# A nanobody against a DNA polymerase beta-like domain

The target was a DNA polymerase beta-like N-terminal domain-containing protein from Planctomycetota.

Target sequence: MDNRTIAYRLLEVAHSLEAEHASLYRIQAYRRAAQTVLGLDQPVEAIVALSGRKTLKELPGIGPKLSVKIEKLVRTGEIATLVVGG

Starting nanobody, numbered sequentially along its chain: QVQLVESGGSLVQPGGSLRLSCAASGRSSLGSLNGWFRQAPGKEREFVAAIDSSDGTINYADSAKGRFTLSRDNTKNTVYLQMNSLKPDDTAVYYCAAILVTTTGGRTTFRIYWGQGTQVTVSS

The predicted pose of the binder on its target:
Amino acid sequence: MDNRTIAYRLLEVAHSLEAEHASLYRIQAYRRAAQTVLGLDQPVEAIVALSGRKTLKELPGIGPKLSVKIEKLVRTGEIATLVVGG
Amino acid sequence: QVQLVESGGSLVQPGGSLRLSCAASGRSSLGSLNGWFRQAPGKEREFVAAIDSSDGTINYADSAKGRFTLSRDNTKNTVYLQMNSLKPDDTAVYYCAAILVTTTGGRTTFRIYWGQGTQVTVSS
């Protein structure tokens, strides 16, 4: 899964959160993480494969919670597109 | 600062086996951080197998599970990819990779080192 696809999937979650009137803080967290992913000069898939969440969770805009979601997305292709009721 | 050299790529028949090697030089502590990626003509580079430096877990892409085995020799800073039951779809340039992660003052930086690649061709 390339970085453009990962970022697009994160933006899909942000869009779903916006449609469900989630907090702006949560919406912006996914938008900021997508921007970070697009700005990387190395594949997120390689970062995850070689160092797991250790490196990922320390990137700008990617905290512990989002690092779990991004790792799962990269390894399985799945990320929740809705906040509640999944 | 880190150099990775792949070897062992060859032409093999379908159903055959091949062992790739990746030797690292420069930083001796990188021996546990190596993984394998591949790129077929007209496709993006894709993950094959790696050792996760954070917990030592070995992970395989779905296409590799049950057929490929990653192993390492920490005393030689070398990782191996044993490839069995090879298929034409496994034809690609195989790259090894290593990540160097540094955390200073609460800030994490990283760099991924890539080898030059070794060609694997599966054809009759």

Every structure and outcome here was computed, and none was measured in an assay.

## Around the target's Leu50

Round 1 tried Ala97→Phe in CDR3, where the alanine just grazed the target's Leu50. Under this edit, predicted affinity fell sharply. No reliable pose emerged, perhaps because a ring could not fit where a methyl group had sat.

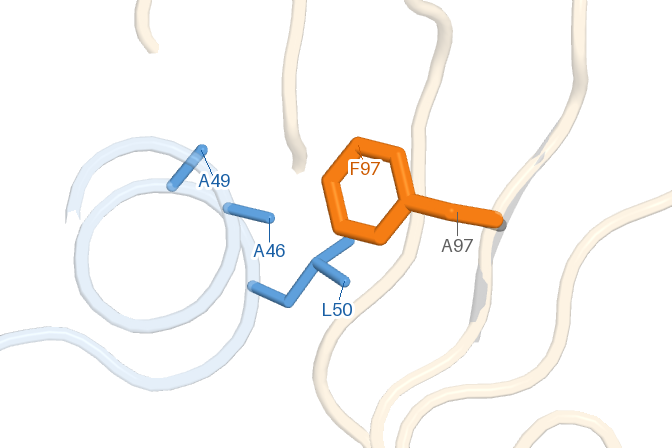
Ala97→Phe laid onto the earlier pose near target Ala46, Ala49 and Leu50, with the old side chain gray, the new one orange and target residues blue. Throughout, dashed lines are the polar contacts of just the one model drawn; a bond that most other predictions lack is treated as absent in the text.

Round 2 paired Asn34→Phe in CDR1 with Ala50→Thr in CDR2. The asparagine had brushed the target's Leu50, and the alanine had rested on its Ala49. Computationally, this binder bound far less favorably than the running best, still the starting design. Again the complex could not be placed confidently, and either larger side chain might have crowded the target's helix.

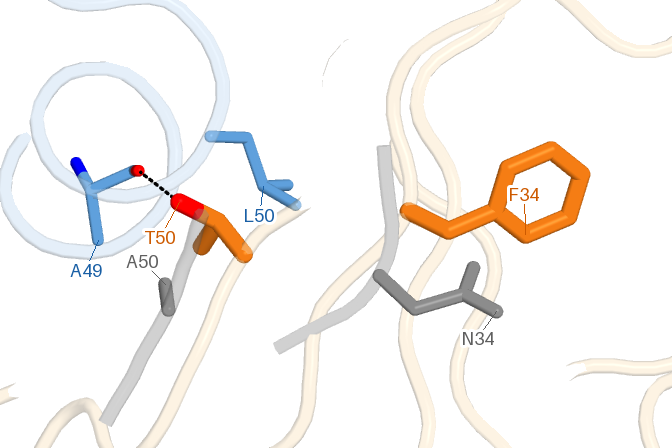
Asn34→Phe and Ala50→Thr beside target Ala49 and Leu50.

Round 3 made two CDR3 edits, Ile99→Val and Phe110→Ile. Ile99 had lain against the target's Leu50 and Ser51, and Phe110 against its Gln42, Ile47, Thr55 and Leu59. I'd call the pair a predicted winner, and it became the running best.

Val99 kept the target's Leu50, while Ile110 kept all but Gln42. The pose shifted: the binder's Asp52 and Asp55 formed salt bridges to the target's Lys54, its Glu44 left the like-charged target Asp2, and its Trp114 lost contact. Smaller side chains may have allowed a better seating, though this round could not divide the credit.

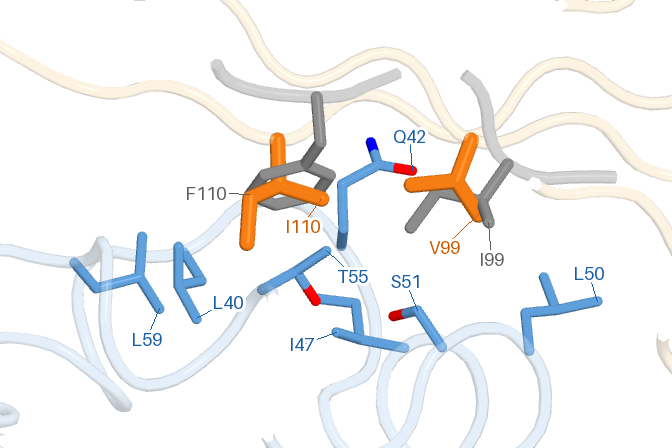
Ile99→Val and Phe110→Ile among target Gln42, Ile47, Leu50, Ser51, Thr55 and Leu59.

## CDR1 and CDR3 along the Lys54–Glu58 helix

Round 4 tried Leu33→Tyr in CDR1, where the leucine touched the target's Ser51. Bearing this substitution, the binder was predicted to bind more strongly, and the edit was carried forward. Tyrosine reached across the target's Ser51, Lys54 and Thr55. Its flat ring, with a polar tip, probably suited this partly polar helix face.

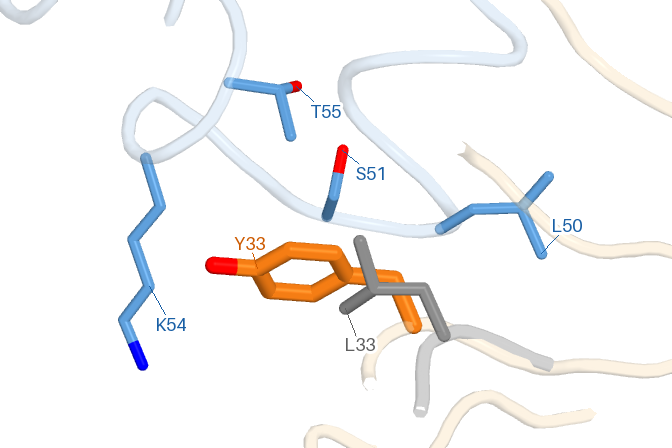
Leu33→Tyr against target Ser51, Lys54 and Thr55.

Round 5 combined Val101→Ile and Ile110→Pro in CDR3. Val101 had touched the target's Thr55 and Glu58, and Ile110 by now met Ile47, Thr55, Leu56 and Leu59. Under these edits, computed affinity held about steady, and neither was kept. Ile101 had the same partners as valine. Pro110 gave up the target's Ile47 and Leu56 but gained Glu58 and a backbone hydrogen bond to Gln42, possibly an even trade.

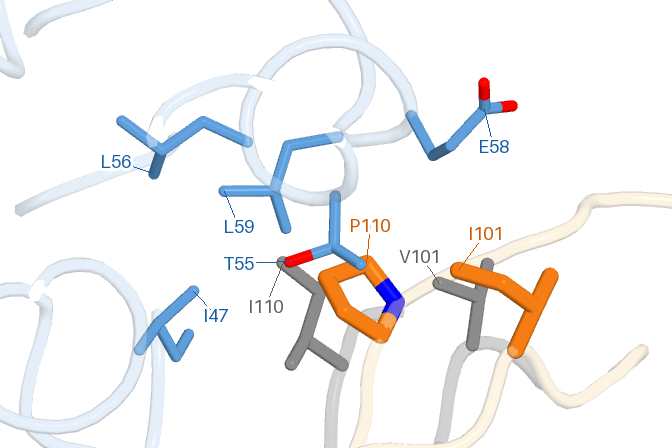
Val101→Ile and Ile110→Pro near target Ile47, Thr55, Leu56, Glu58 and Leu59.

Round 6 brought three CDR3 edits: Leu100→Val, Thr108→Asn and Arg111→Lys. Leu100 had no lasting target contact, Thr108 leaned on the target's Glu58, and Arg111 formed a salt bridge with its Asp41. Computationally, this binder compared favorably with the running best and replaced it, all three edits included.

Val100 stayed clear of the target, Lys111 preserved the bridge, and Asn108 hydrogen-bonded to the backbone of the target's Glu58, while the binder's Ile112 lost a backbone hydrogen bond to the target's Gln42. The new bond is a tempting explanation, but no edit was isolated.

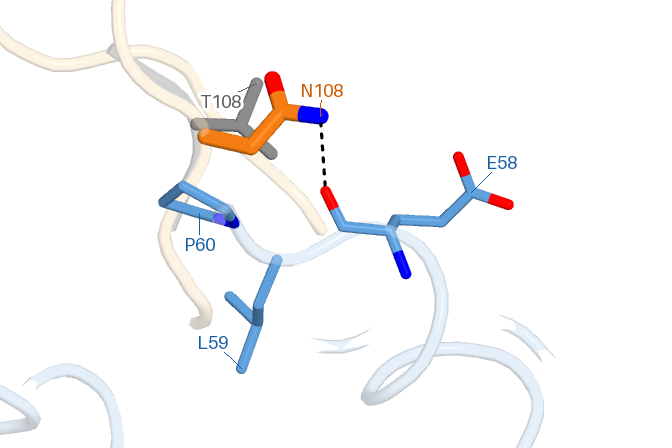
Thr108→Asn beside target Glu58, Leu59 and Pro60.

Round 7 returned to CDR1 with Tyr33→Gln and Gly35→Tyr. Tyr33 had covered the target's Ser51, Lys54 and Thr55, and Gly35 had only skimmed its Leu50. I'd call this a heavy loser for predicted binding. There was no trustworthy pose to inspect. Losing one ring could have cost packing, and adding another in place of glycine could have caused a clash.

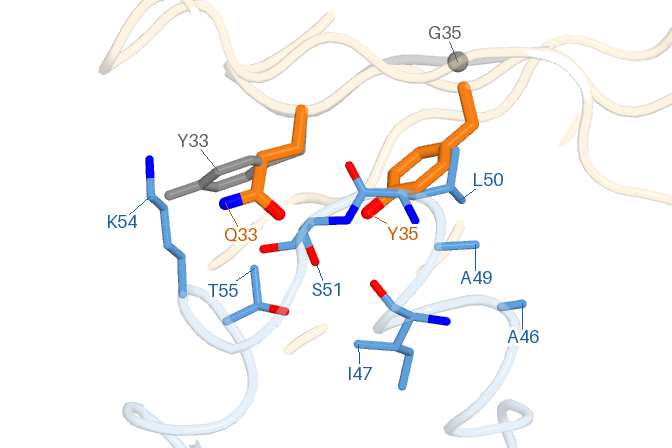
Tyr33→Gln and Gly35→Tyr laid onto the earlier pose, near target Leu50, Ser51, Lys54 and Thr55.

## The hydrophobic patch around Ile47 and its rim

Round 8 tried Ile112→Leu in CDR3, where isoleucine sat against the target's Gln42, Ala46 and Ile47. Bearing this substitution, the binder was expected to bind less strongly. Leucine touched the target's Gln42 and Pro43 instead, and although the binder's Val99 picked up Ile47, Lys111 lost its bridge to the target's Asp41. The two residues are isomers, so the branch position probably mattered, steering leucine away from the helix and toward the loop.

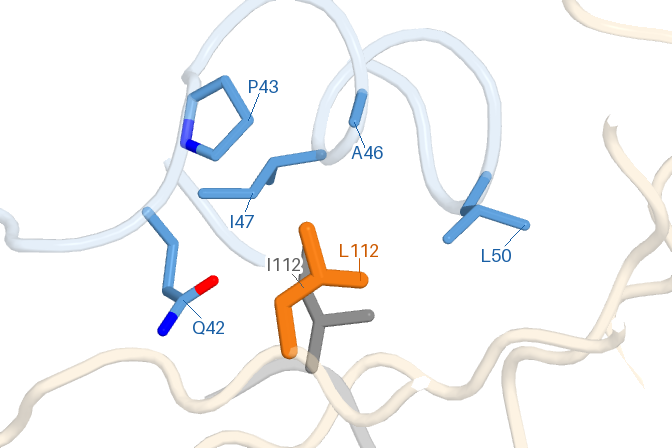
Ile112→Leu among target Gln42, Pro43, Ala46 and Ile47.

Round 9 joined Asp52→Glu in CDR2 with Ile110→Met. Asp52 had paired with the target's Lys54, and Ile110 had contacted Ile47, Thr55, Leu56 and Leu59. Under these edits, modelled affinity dropped steeply. Glu52 retained the salt bridge, but Met110 missed the target's Leu56, and the binder's Val101 and Lys111 let go of Glu58 and Asp41, respectively. The longer methionine may have unsettled CDR3, though glutamate could share the blame.

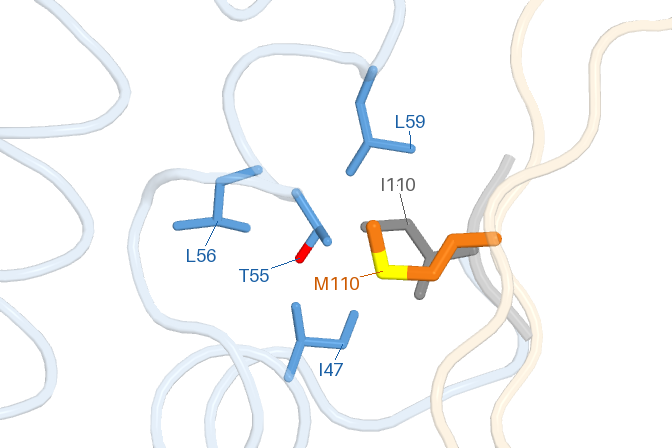
Ile110→Met against target Ile47, Thr55, Leu56 and Leu59.

Round 10 tried Tyr33→Trp, replacing the ring that spanned the target's Ser51, Lys54 and Thr55. Computationally, this binder bound much less favorably than the running best. Tryptophan gained the target's Leu50 and lost Thr55. I'd infer that aromatic character was not enough, and that the site suited tyrosine's size and shape.

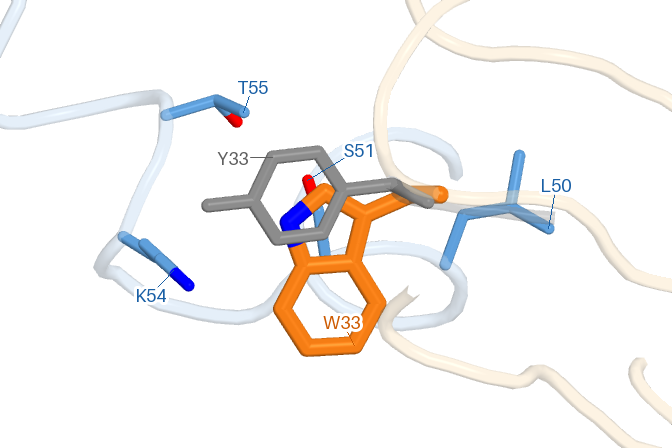
Tyr33→Trp beside target Leu50, Ser51, Lys54 and Thr55.

Round 11 tried Ile110→Phe, restoring the starting residue where isoleucine met the target's Ile47, Thr55, Leu56 and Leu59. I'd call it a loser by a wide predicted margin. Phenylalanine missed Leu56, and despite some new contacts elsewhere, the binder's Val99 and Val101 both came off the target's Thr55. The ring may have propped the loop away from the helix. This lone reversal suggested that Ile110 had contributed to the gain in round 3.

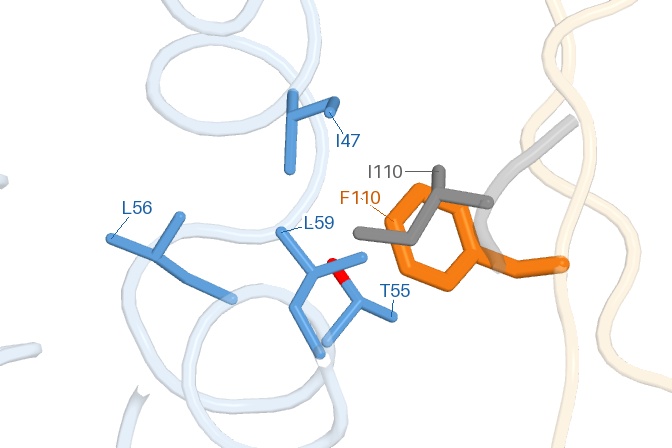
Ile110→Phe among target Ile47, Thr55, Leu56 and Leu59.

## The helix face bearing Glu58 and Lys54

Round 12 tried Asn108→Lys, where asparagine hydrogen-bonded to the backbone of the target's Glu58. Bearing this substitution, the binder had essentially unchanged predicted strength, so Asn108 stayed. Lysine lay along Glu58 and formed a salt bridge with it. One polar contact apparently stood in for another.

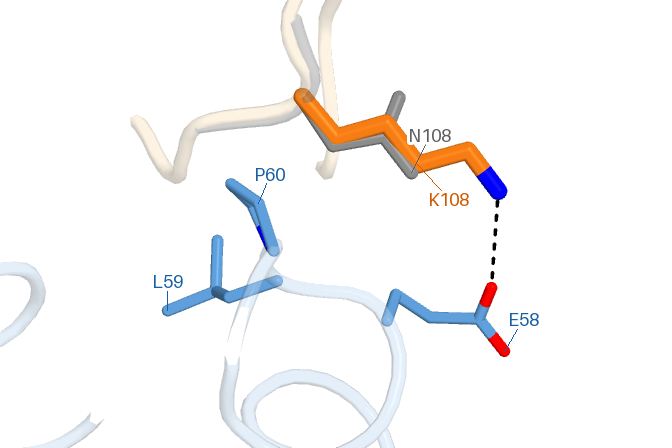
Asn108→Lys near target Glu58, Leu59 and Pro60.

Round 13 combined Asn34→Phe, Asp52→Gln and Val101→Ala. Asn34 had been at the fringe of the target's Leu50, Asp52 had bridged to Lys54, and Val101 had touched Thr55 and Glu58. Under these edits, computed affinity went far down. Phe34 still hardly reached the target and Ala101 kept its partners, but neutral Gln52 moved to the target's Ser51, and the binder's Val99 left Thr55. The missing charge pair was a plausible cause, though not a separable one.

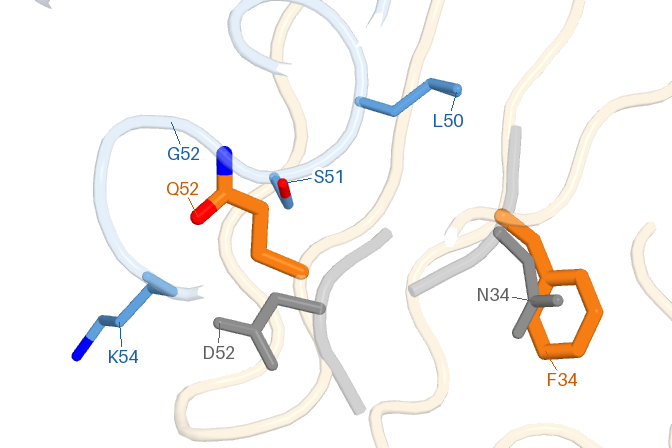
Asn34→Phe and Asp52→Gln near target Leu50, Ser51 and Lys54.

Round 14 made Asp52→Leu, Asp55→Ala and Asn108→Thr. Both aspartates had paired with the target's Lys54, and Asn108 had bonded to its Glu58 backbone. Computationally, this binder compared very unfavorably with the running best. Thr108 maintained that bond, but Leu52 settled on the target's Ser51, Ala55 made no steady contact, and Lys111 lost the target's Asp41. Stripping both acidic partners from the target's Lys54 probably hurt.

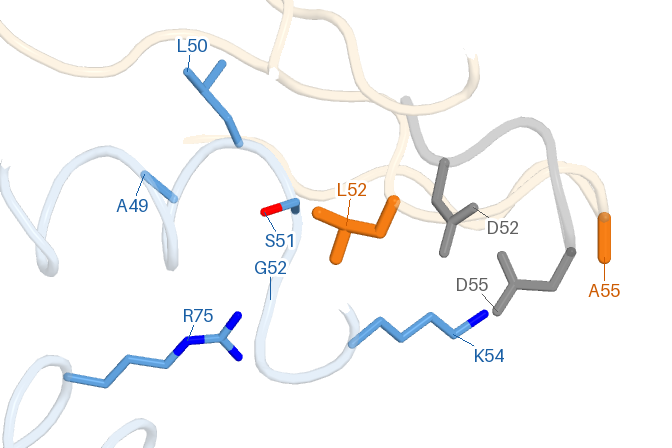
Asp52→Leu and Asp55→Ala near target Ser51, Lys54 and Arg75.

Round 15 introduced Asp55→Tyr, Ala97→Trp and Asn108→Tyr, whose original residues contacted the target's Lys54, Leu50 and Glu58, respectively. I'd call the trio a severe loser for predicted binding. It yielded no dependable pose. Given round 1, I'd suspect bulk at position 97, without clearing either tyrosine.

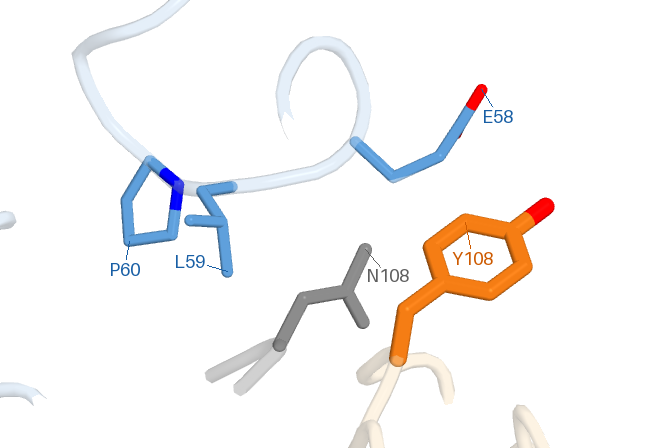
Asn108→Tyr laid onto the earlier pose beside target Glu58, Leu59 and Pro60.

Round 16 paired Tyr33→Met with Ile110→Leu. The tyrosine had spanned the target's Ser51, Lys54 and Thr55, and the isoleucine its Ile47, Thr55, Leu56 and Leu59. Bearing these substitutions, the binder was modelled as binding far less strongly. Met33 reached only Thr55, Leu110 missed Leu56, and the binder's Lys111 lost its salt bridge. Both replacements were hydrophobic, so poorer shape matching at either site seemed likely.

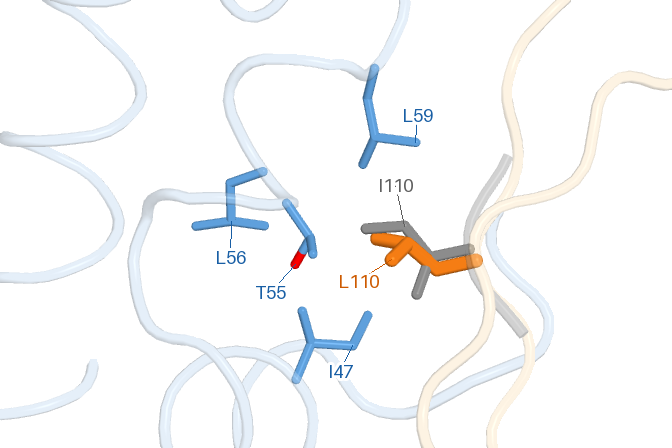
Ile110→Leu against target Ile47, Thr55, Leu56 and Leu59.

Round 17 tried Asp55→Ser in CDR2, where aspartate formed a salt bridge with the target's Lys54. Under this edit, predicted affinity stayed about level, and it was not adopted. Serine made only glancing contact with the lysine. That bridge appeared dispensable, perhaps because the binder's Asp52 still supplied a negative charge.

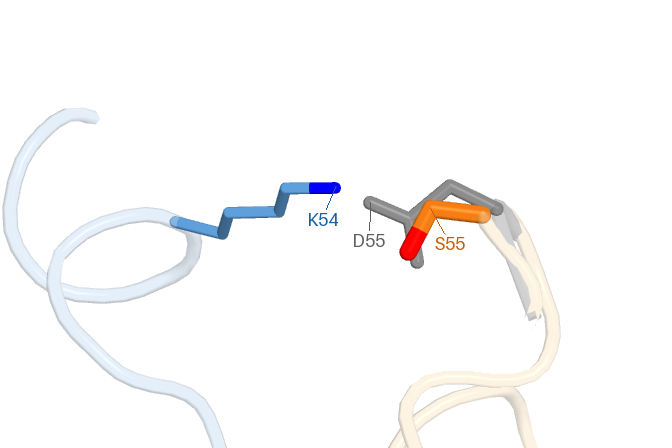
Asp55→Ser beside target Lys54.

## What this target wants from a binder

The best design overall came from round 6 and carried Leu33→Tyr, Ile99→Val, Leu100→Val, Thr108→Asn, Phe110→Ile and Arg111→Lys. It had a confidently modelled interface and was predicted to bind far better than the start.

Final sequence: QVQLVESGGSLVQPGGSLRLSCAASGRSSLGSYNGWFRQAPGKEREFVAAIDSSDGTINYADSAKGRFTLSRDNTKNTVYLQMNSLKPDDTAVYYCAAVVVTTTGGRNTIKIYWGQGTQVTVSS

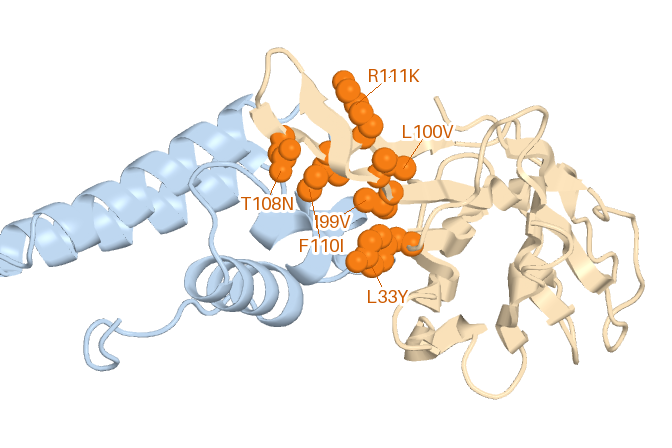
The whole final complex, with the target pale blue, the binder pale orange and side chains that differ from the start as orange spheres.

The predictions favored compact, beta-branched side chains in CDR3: Ile110 on the target's Ile47, Thr55, Leu56 and Leu59, and Ile112 on its Gln42, Ala46 and Ile47, supported by Val99 and Val101. Proline at 110 was tolerated in one pairing. In CDR1, they favored Tyr33 across the target's Ser51, Lys54 and Thr55, while framework Phe37 and Phe47 covered the target's Ala46, Ala49 and Leu50 between them.

Among the binder's polar residues, they favored keeping Asp52 opposite the target's Lys54 and a positive charge at 111 opposite its Asp41, though neither was tested alone. Position 108 accepted asparagine or lysine, and position 55 aspartate or serine.

The predictions argued against phenylalanine at binder positions 97 and 110, tryptophan at 33 and leucine at 112. From combined edits only, they also cautioned against methionine or leucine at 110, and against enlarging positions 34, 35 and 50, close to the target's Ala49 and Leu50.